Fitting an antibody to a helical face of the ParE toxin

This site asks a binder to cover aromatic and aliphatic side chains on a largely helical surface while also accommodating the charged and polar groups among them. Burying the first kind is usually favorable, whereas burying the second is costly unless they find partners. The target is the ParE toxin of a parDE type II toxin-antitoxin system from Chitinophagaceae, possibly just one domain of it, and the binder is an antibody Fv. All structures and effects described here come from computer prediction, and none has been checked by experiment.

Target sequence: MQINYTTDAFYALIQLVNYIESKNTQGAGLRWLSRFEKFLERKLKSASQIKLCNNIAFQQLNLRCIYFNEWIVAFSVYEDSVLIEALLHKSRISD

Starting design: VH: EVKLVESGGGLVQPGGSLSLSCAASGFAFEFYYMTWVRQPPGKALEWLALIRNIFDDGTTEYSASVKGRFTISRDNSQSILYLQMNALRAEDSATYYCTRLLIVGSPFYYWGQGTTLTVSS VL: DIQMTQSPASLSVSVGETVTITCRATKNVGIYLAWYQQKQGRSPQLLVYAADSLADGVPSRFSGSGSGTQFSLRINSLQSEDFGNYYCQHGYSDIATFGGGTKLEIK

The predicted pose of the binder on its target:
């Protein structure tokens, strides 16, 4: 299962990791990124079994959601890959 | 499922040229910096070159040992990293690895098996 | 350019002993230092990143420490599978540099 990102989603990931690094002790962003990548690898093994997002707009776009700490990862599933389309703080979205 | 596969190594005479390839899969190649690292037989690892991602316009850096002789490049549509090596010397004999990194400060998490270059008369 | 000096160059120890390998940088690299293990005939494998964070799957007998210019890798209760070469590497900037390596031999 290949994990792909939209350009906007990947840029958001880079900005988030750099933000965590800048706001916390050195290495915090690297440790967060390591945990995040492991989480994606584990959760997205069975991506097609994951429920659609609770947010109605994301549901209508056929997006599935997984949750890492305070962060929502919204993605779509294709034949041999997933496409991560958004990475956003859960406060930015209503259920 | 991140995979890096180096190829193109072989036997070359001093002063010759050779191009190495690194086939990447399992990740969004265009968003990562890519790096070449080599290891002469029985010697330490040596960082050689880096090429940046699409957000940094594919800009490059080189170690002093290879600057001017080696050129790193990438094909994001095929997810292939290249190293063009010119004016080869005996001390360039090594196993060559490609690696990736996402941000400054990241370690090299994934390594391929390497491809071996021998420069001899 | 930042150079990394690693010591000792080689070390011969018995299973069950504790070893410490050191790495010194010519410039302050913060905590952006990694340690790698390389067994003969194999590719390097990450052990430690960010000076003291263990990579996934690395046994807890390995630990890293240090900041700035001086760093250490400690292996408690050495196992037979721990022999091989060890390298430090700074990631302070886009340019990286490896230490000269430490060959760990089981007595």

Residues are numbered sequentially along each chain, without a standard antibody scheme. Antibody residues are marked heavy-chain or light-chain. Each design is compared with the working design, the best one so far, which at first is the starting sequence.

1. What happens on changing heavy-chain phenylalanine 108 to aspartate? This CDR-H3 residue has no consistent contact with the target. Result: The modelled interaction gets much weaker, and the antibody can no longer be placed reliably. Target contacts do not explain this. The ring may support the loop or the pairing of the two chains, a job that a small charged group would do poorly.

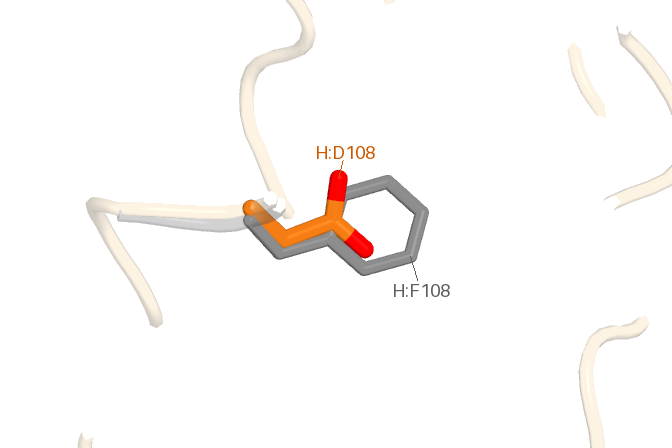
Heavy-chain phenylalanine 108 to aspartate, overlaid on the earlier pose with no target residue near enough to draw; close-ups show the old side chain in gray, the new in orange and target residues in blue. The close-ups each come from a single predicted structure, whose polar contacts are dashed; the text counts only contacts that most of the models share.

2. What is the effect of mutating heavy-chain glycine 105 to glutamate? The glycine, also in CDR-H3, only grazes target Leu30. Result: The modelled interaction weakens sharply, leaving no dependable binding pose. Glutamate probably brings bulk and charge too close to a hydrophobic side chain, and the loop may also need glycine's backbone freedom.

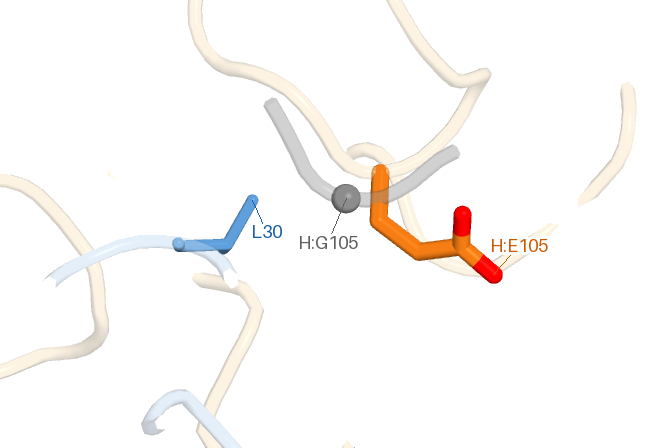
Heavy-chain glycine 105 to glutamate, overlaid on the earlier pose, with target Leu30.

3. How does the interface respond to changing heavy-chain phenylalanine 31 to leucine? This CDR-H1 ring rests against target Tyr5, Thr7 and Phe10. Result: The modelled interaction gets weaker, and the position of the antibody becomes uncertain. Leucine is still hydrophobic, so the likely loss is the broad, flat face that phenylalanine offers to the target's aromatic residues.

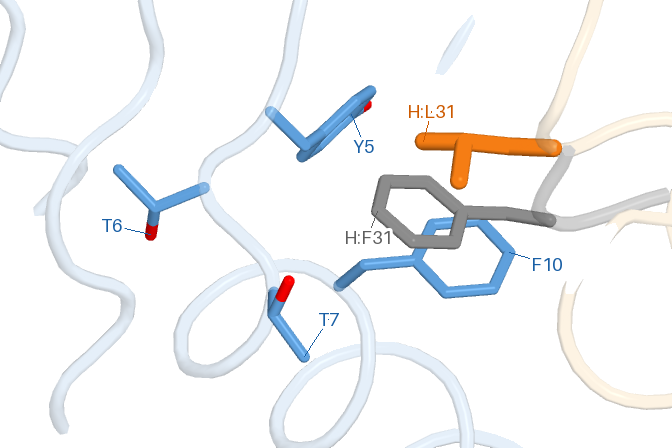
Heavy-chain phenylalanine 31 to leucine, with target Tyr5, Thr6, Thr7 and Phe10.

4. What follows from mutating light-chain isoleucine 31 to valine? In CDR-L1, the isoleucine lies against Gln26 in a target loop and forms a backbone hydrogen bond with it. Result: The modelled interaction gets stronger, and this becomes the working design. Valine keeps both contacts, so they do not account for the gain. Perhaps a side chain with the same branching and one carbon fewer sits more comfortably beside the loop.

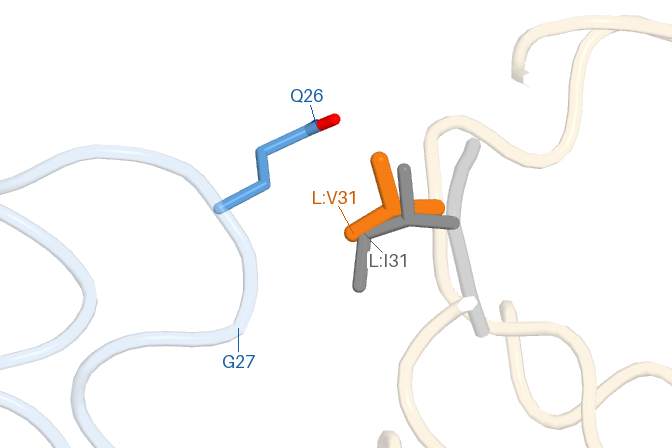
Light-chain isoleucine 31 to valine, with target Gln26 and Gly27.

5. What happens on changing heavy-chain phenylalanine 55 to aspartate? This CDR-H2 residue covers target Thr7, Tyr11 and Ile14. Result: The modelled interaction is far weaker, with no trustworthy arrangement of the complex. The likely cause is that a mostly nonpolar patch loses its cover and faces a carboxylate, which is costly to remove from water.

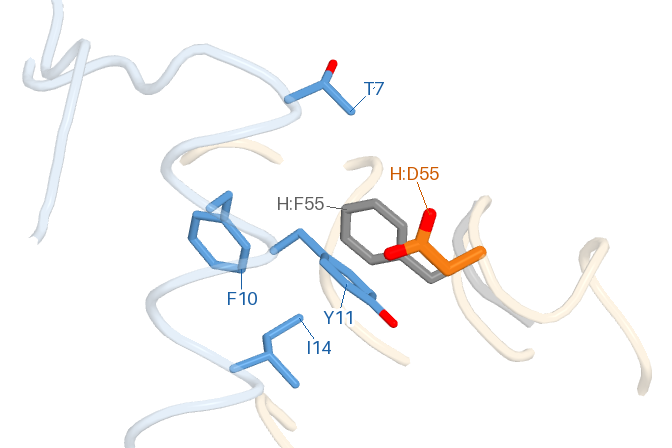
Heavy-chain phenylalanine 55 to aspartate, overlaid on the earlier pose, with target Thr7, Phe10, Tyr11 and Ile14.

6. What does mutating heavy-chain serine 106 to valine do? The serine, in CDR-H3, makes only glancing contact with target Leu30. Result: The modelled interaction weakens. Valine brushes target Leu30 and Leu33, but heavy-chain Ile103 loses its hold on that same Leu30. The branched side chain may shift the loop, giving up a firm contact for a marginal one.

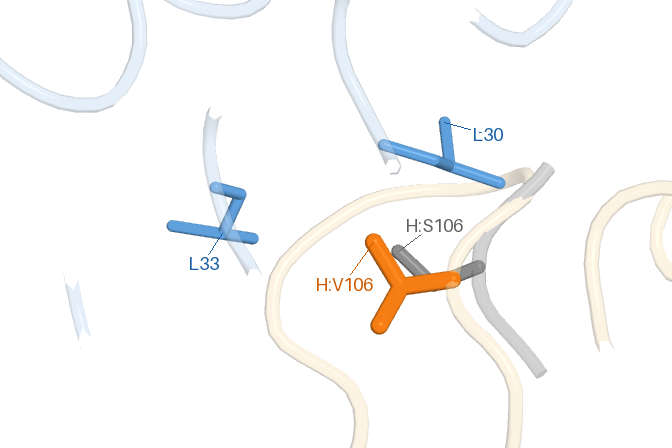
Heavy-chain serine 106 to valine, with target Leu30 and Leu33.

7. What is the effect of changing heavy-chain phenylalanine 31 to tryptophan? In the working design, the phenylalanine touches target Tyr5, Thr6, Thr7 and Phe10. Result: The modelled interaction gets weaker. Tryptophan keeps only Thr7 and Phe10. Heavy-chain Tyr32 gains a hydrogen bond to target Glu37 but leaves target Phe10, heavy-chain Phe55 leaves target Ile14, and light-chain Val31 loses its backbone hydrogen bond to target Gln26. The larger ring seems to nudge the whole antibody. Since leucine also fares worse, this position appears to need both the shape and the size of phenylalanine.

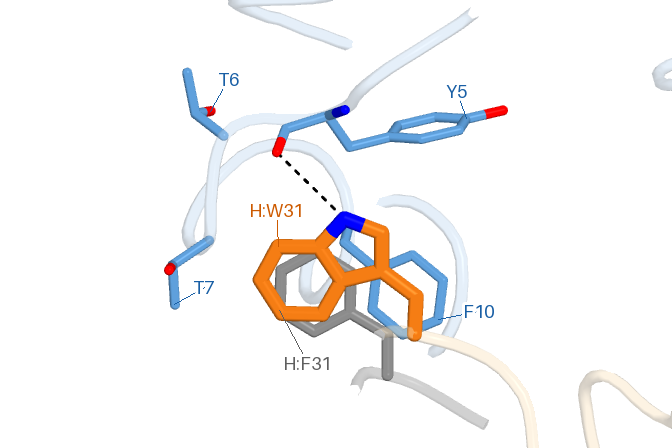
Heavy-chain phenylalanine 31 to tryptophan, with target Tyr5, Thr6, Thr7 and Phe10.

8. How does the design fare on mutating heavy-chain phenylalanine 55 to tryptophan? The existing ring lies across target Thr7, Tyr11 and Ile14. Result: A weaker modelled interaction follows. Tryptophan retains Thr7 and Tyr11 and reaches target Phe10, but gives up Ile14. Read alongside the larger loss with aspartate, this suggests that the patch suits a hydrophobic ring, preferably one that can settle against Ile14.

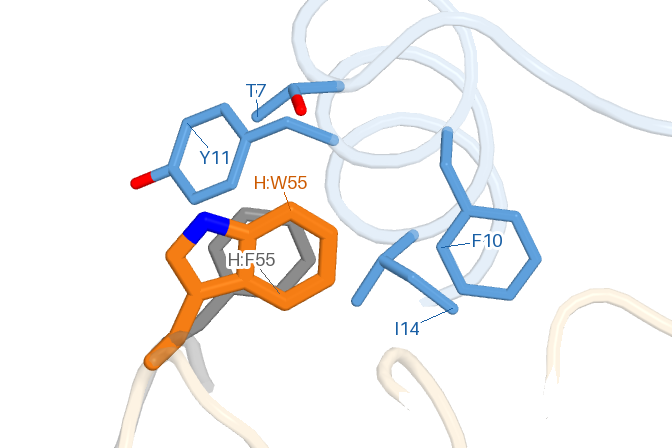
Heavy-chain phenylalanine 55 to tryptophan, with target Thr7, Phe10, Tyr11 and Ile14.

9. What follows from changing heavy-chain serine 106 to alanine? The serine just skims target Leu30. Result: The modelled interaction is essentially unchanged, and the working design keeps serine. Alanine makes the same light contact. The hydroxyl therefore seems dispensable, and valine's trouble more likely comes from its bulk or branching.

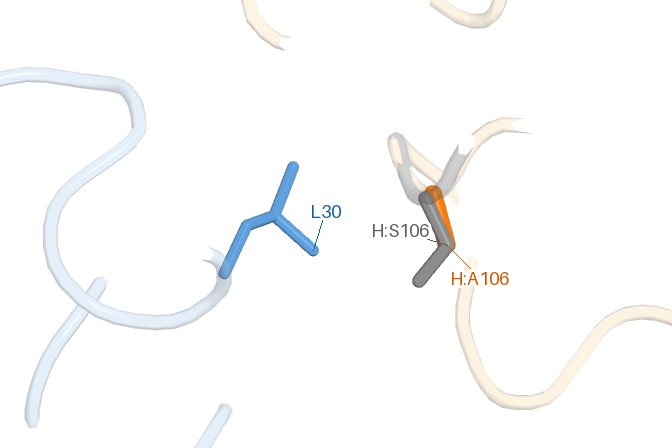
Heavy-chain serine 106 to alanine, with target Leu30.

10. What happens on mutating light-chain glycine 30 to serine? This CDR-L1 glycine has only faint contact with target Gln26. Result: The modelled interaction gets weaker. Serine forms a hydrogen bond to Gln26, but light-chain Val31 loses its backbone hydrogen bond to that residue and light-chain Tyr32 no longer rests against it. The new bond apparently displaces a better arrangement.

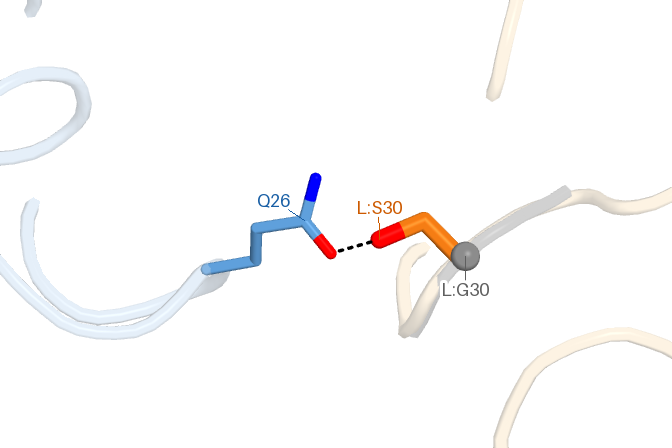
Light-chain glycine 30 to serine, with target Gln26.

11. What does changing light-chain serine 53 to lysine do? The serine, in CDR-L2, sits against target Arg31. Result: The modelled interaction becomes much weaker, and no binding pose can be assigned with confidence. A long, positively charged side chain beside arginine probably brings both repulsion and crowding.

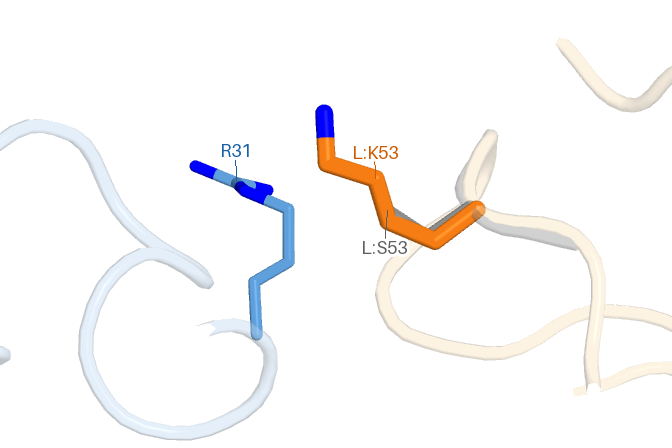
Light-chain serine 53 to lysine, overlaid on the earlier pose, with target Arg31.

12. What is the effect of mutating heavy-chain tyrosine 32 to leucine? This CDR-H1 ring leans on target Phe10. Result: The modelled interaction weakens. Leucine makes no lasting target contact, and heavy-chain Phe55 picks up Phe10 while losing target Ile14. The shorter side chain probably cannot replace the contact between the two aromatic rings.

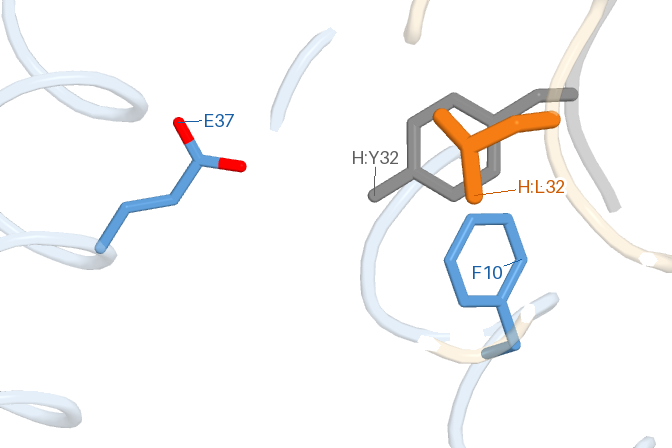
Heavy-chain tyrosine 32 to leucine, with target Phe10 and Glu37.

13. What follows from changing heavy-chain tyrosine 32 to proline? The tyrosine's partner is again target Phe10. Result: The modelled interaction is weaker. Proline has no consistent target contact, and heavy-chain Phe55 loses target Ile14. Heavy-chain Ile103 now reaches Ile14 and light-chain Tyr49 forms a hydrogen bond to target Ser34, but these gains do not compensate. Proline may strain the loop, though the simplest explanation for both replacements is the missing aromatic ring.

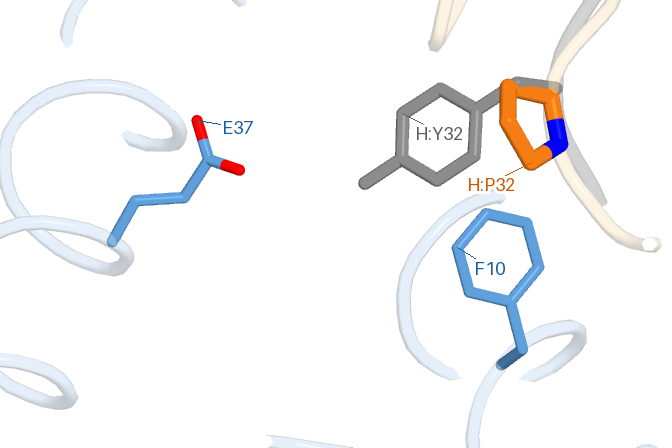
Heavy-chain tyrosine 32 to proline, with target Phe10 and Glu37.

14. How does the interface respond to mutating heavy-chain asparagine 53 to isoleucine? This CDR-H2 residue lightly brushes target Ile14. Result: The modelled interaction gets weaker. The new isoleucine finds no stable partner on the target. Heavy-chain Phe27 gains a backbone hydrogen bond to target Gln2, while heavy-chain Tyr32 and Phe55 lose target Phe10 and Ile14, respectively. Asparagine may help shape the loop so that nearby rings meet the target.

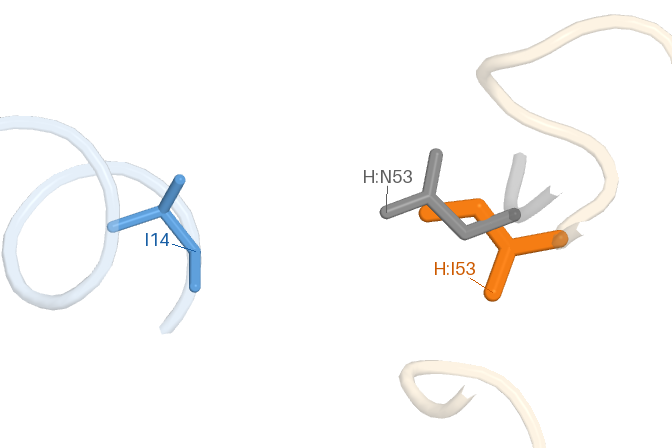
Heavy-chain asparagine 53 to isoleucine, with target Ile14.

15. What happens on changing light-chain alanine 50 to methionine? The alanine, in CDR-L2, makes slight contact with target Gly27, Leu30 and Arg31. Result: The modelled interaction is greatly weakened, and the complex has no well-defined pose. A methyl group bordered by these residues probably occupies a tight space, with too little room for methionine.

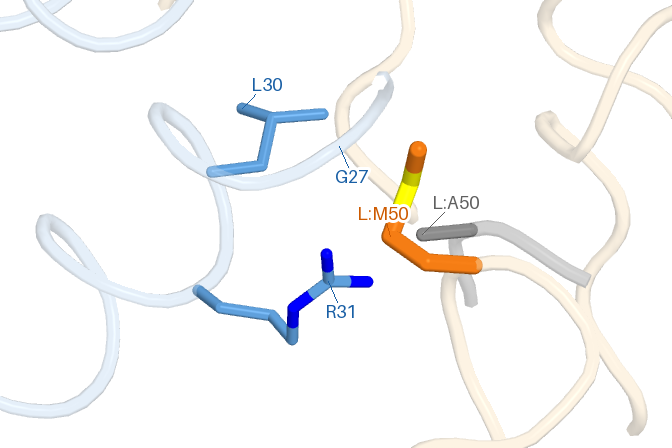
Light-chain alanine 50 to methionine, with target Gly27, Leu30 and Arg31.

16. What does mutating heavy-chain leucine 102 to phenylalanine do? This CDR-H3 residue nestles against target Phe10, Ile14 and Leu33. Result: The modelled interaction gets stronger, and this becomes the working design. Phenylalanine keeps those contacts and adds target Leu13 and Val17, although the salt bridge between heavy-chain Arg100 and target Glu37 disappears. The ring likely fills a hydrophobic hollow more completely, which outweighs the lost charge pair.

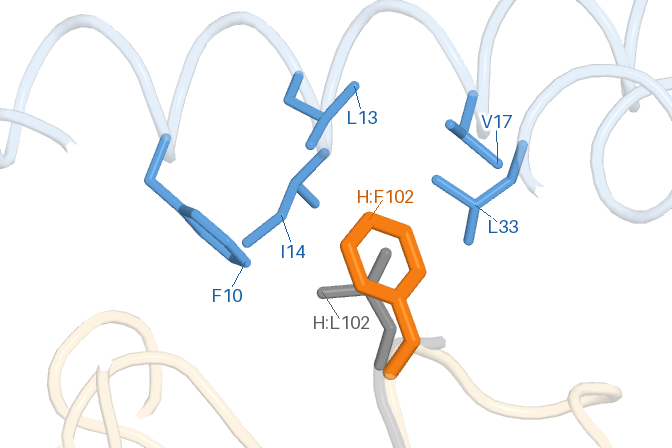
Heavy-chain leucine 102 to phenylalanine, with target Phe10, Leu13, Ile14, Val17 and Leu33.

The best design overall is design 16, which carries light-chain isoleucine 31 to valine and heavy-chain leucine 102 to phenylalanine. Its modelled interaction is much stronger than that of the starting design, and its interface is predicted with confidence.

Final design: VH: EVKLVESGGGLVQPGGSLSLSCAASGFAFEFYYMTWVRQPPGKALEWLALIRNIFDDGTTEYSASVKGRFTISRDNSQSILYLQMNALRAEDSATYYCTRLFIVGSPFYYWGQGTTLTVSS VL: DIQMTQSPASLSVSVGETVTITCRATKNVGVYLAWYQQKQGRSPQLLVYAADSLADGVPSRFSGSGSGTQFSLRINSLQSEDFGNYYCQHGYSDIATFGGGTKLEIK

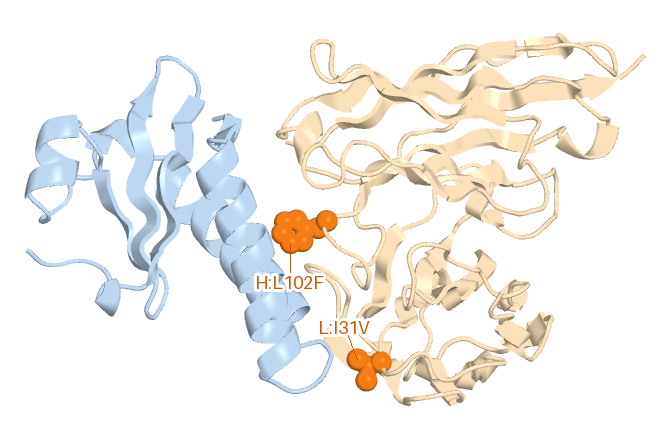
The whole final complex, with the target in pale blue, the binder in pale orange and the side chains that differ from the start as orange spheres.

For this target, the predictions favor well-fitted aromatic side chains over the hydrophobic helical surface. Heavy-chain Phe102 covers target Phe10, Leu13, Ile14, Val17 and Leu33. Around it, heavy-chain Phe31 and Tyr32 meet target Phe10, heavy-chain Phe55 covers target Thr7, Tyr11 and Ile14, and heavy-chain Ile103 meets target Leu30. Phenylalanine is preferred to tryptophan at heavy-chain positions 31 and 55.

The light chain handles the more polar side. Valine is favored over isoleucine at light-chain position 31, which keeps a backbone hydrogen bond to target Gln26. Light-chain Tyr32 forms a hydrogen bond to target Glu21, light-chain Tyr49 lies against target Leu30 and Arg31, and light-chain Asp56 pairs with target Lys38, although no design tests these three antibody residues directly.

The predictions also favor small residues at heavy-chain positions 105 and 106 and light-chain positions 30, 50 and 53, and they favor keeping heavy-chain Asn53 and Phe108 despite their having little or no target contact. They argue against acidic groups beside the hydrophobic surface, positive charge next to target Arg31, and new hydrogen bonds that come at the expense of established packing. Added bulk is expected to help only where the target has room for it, as it appears to at heavy-chain position 102.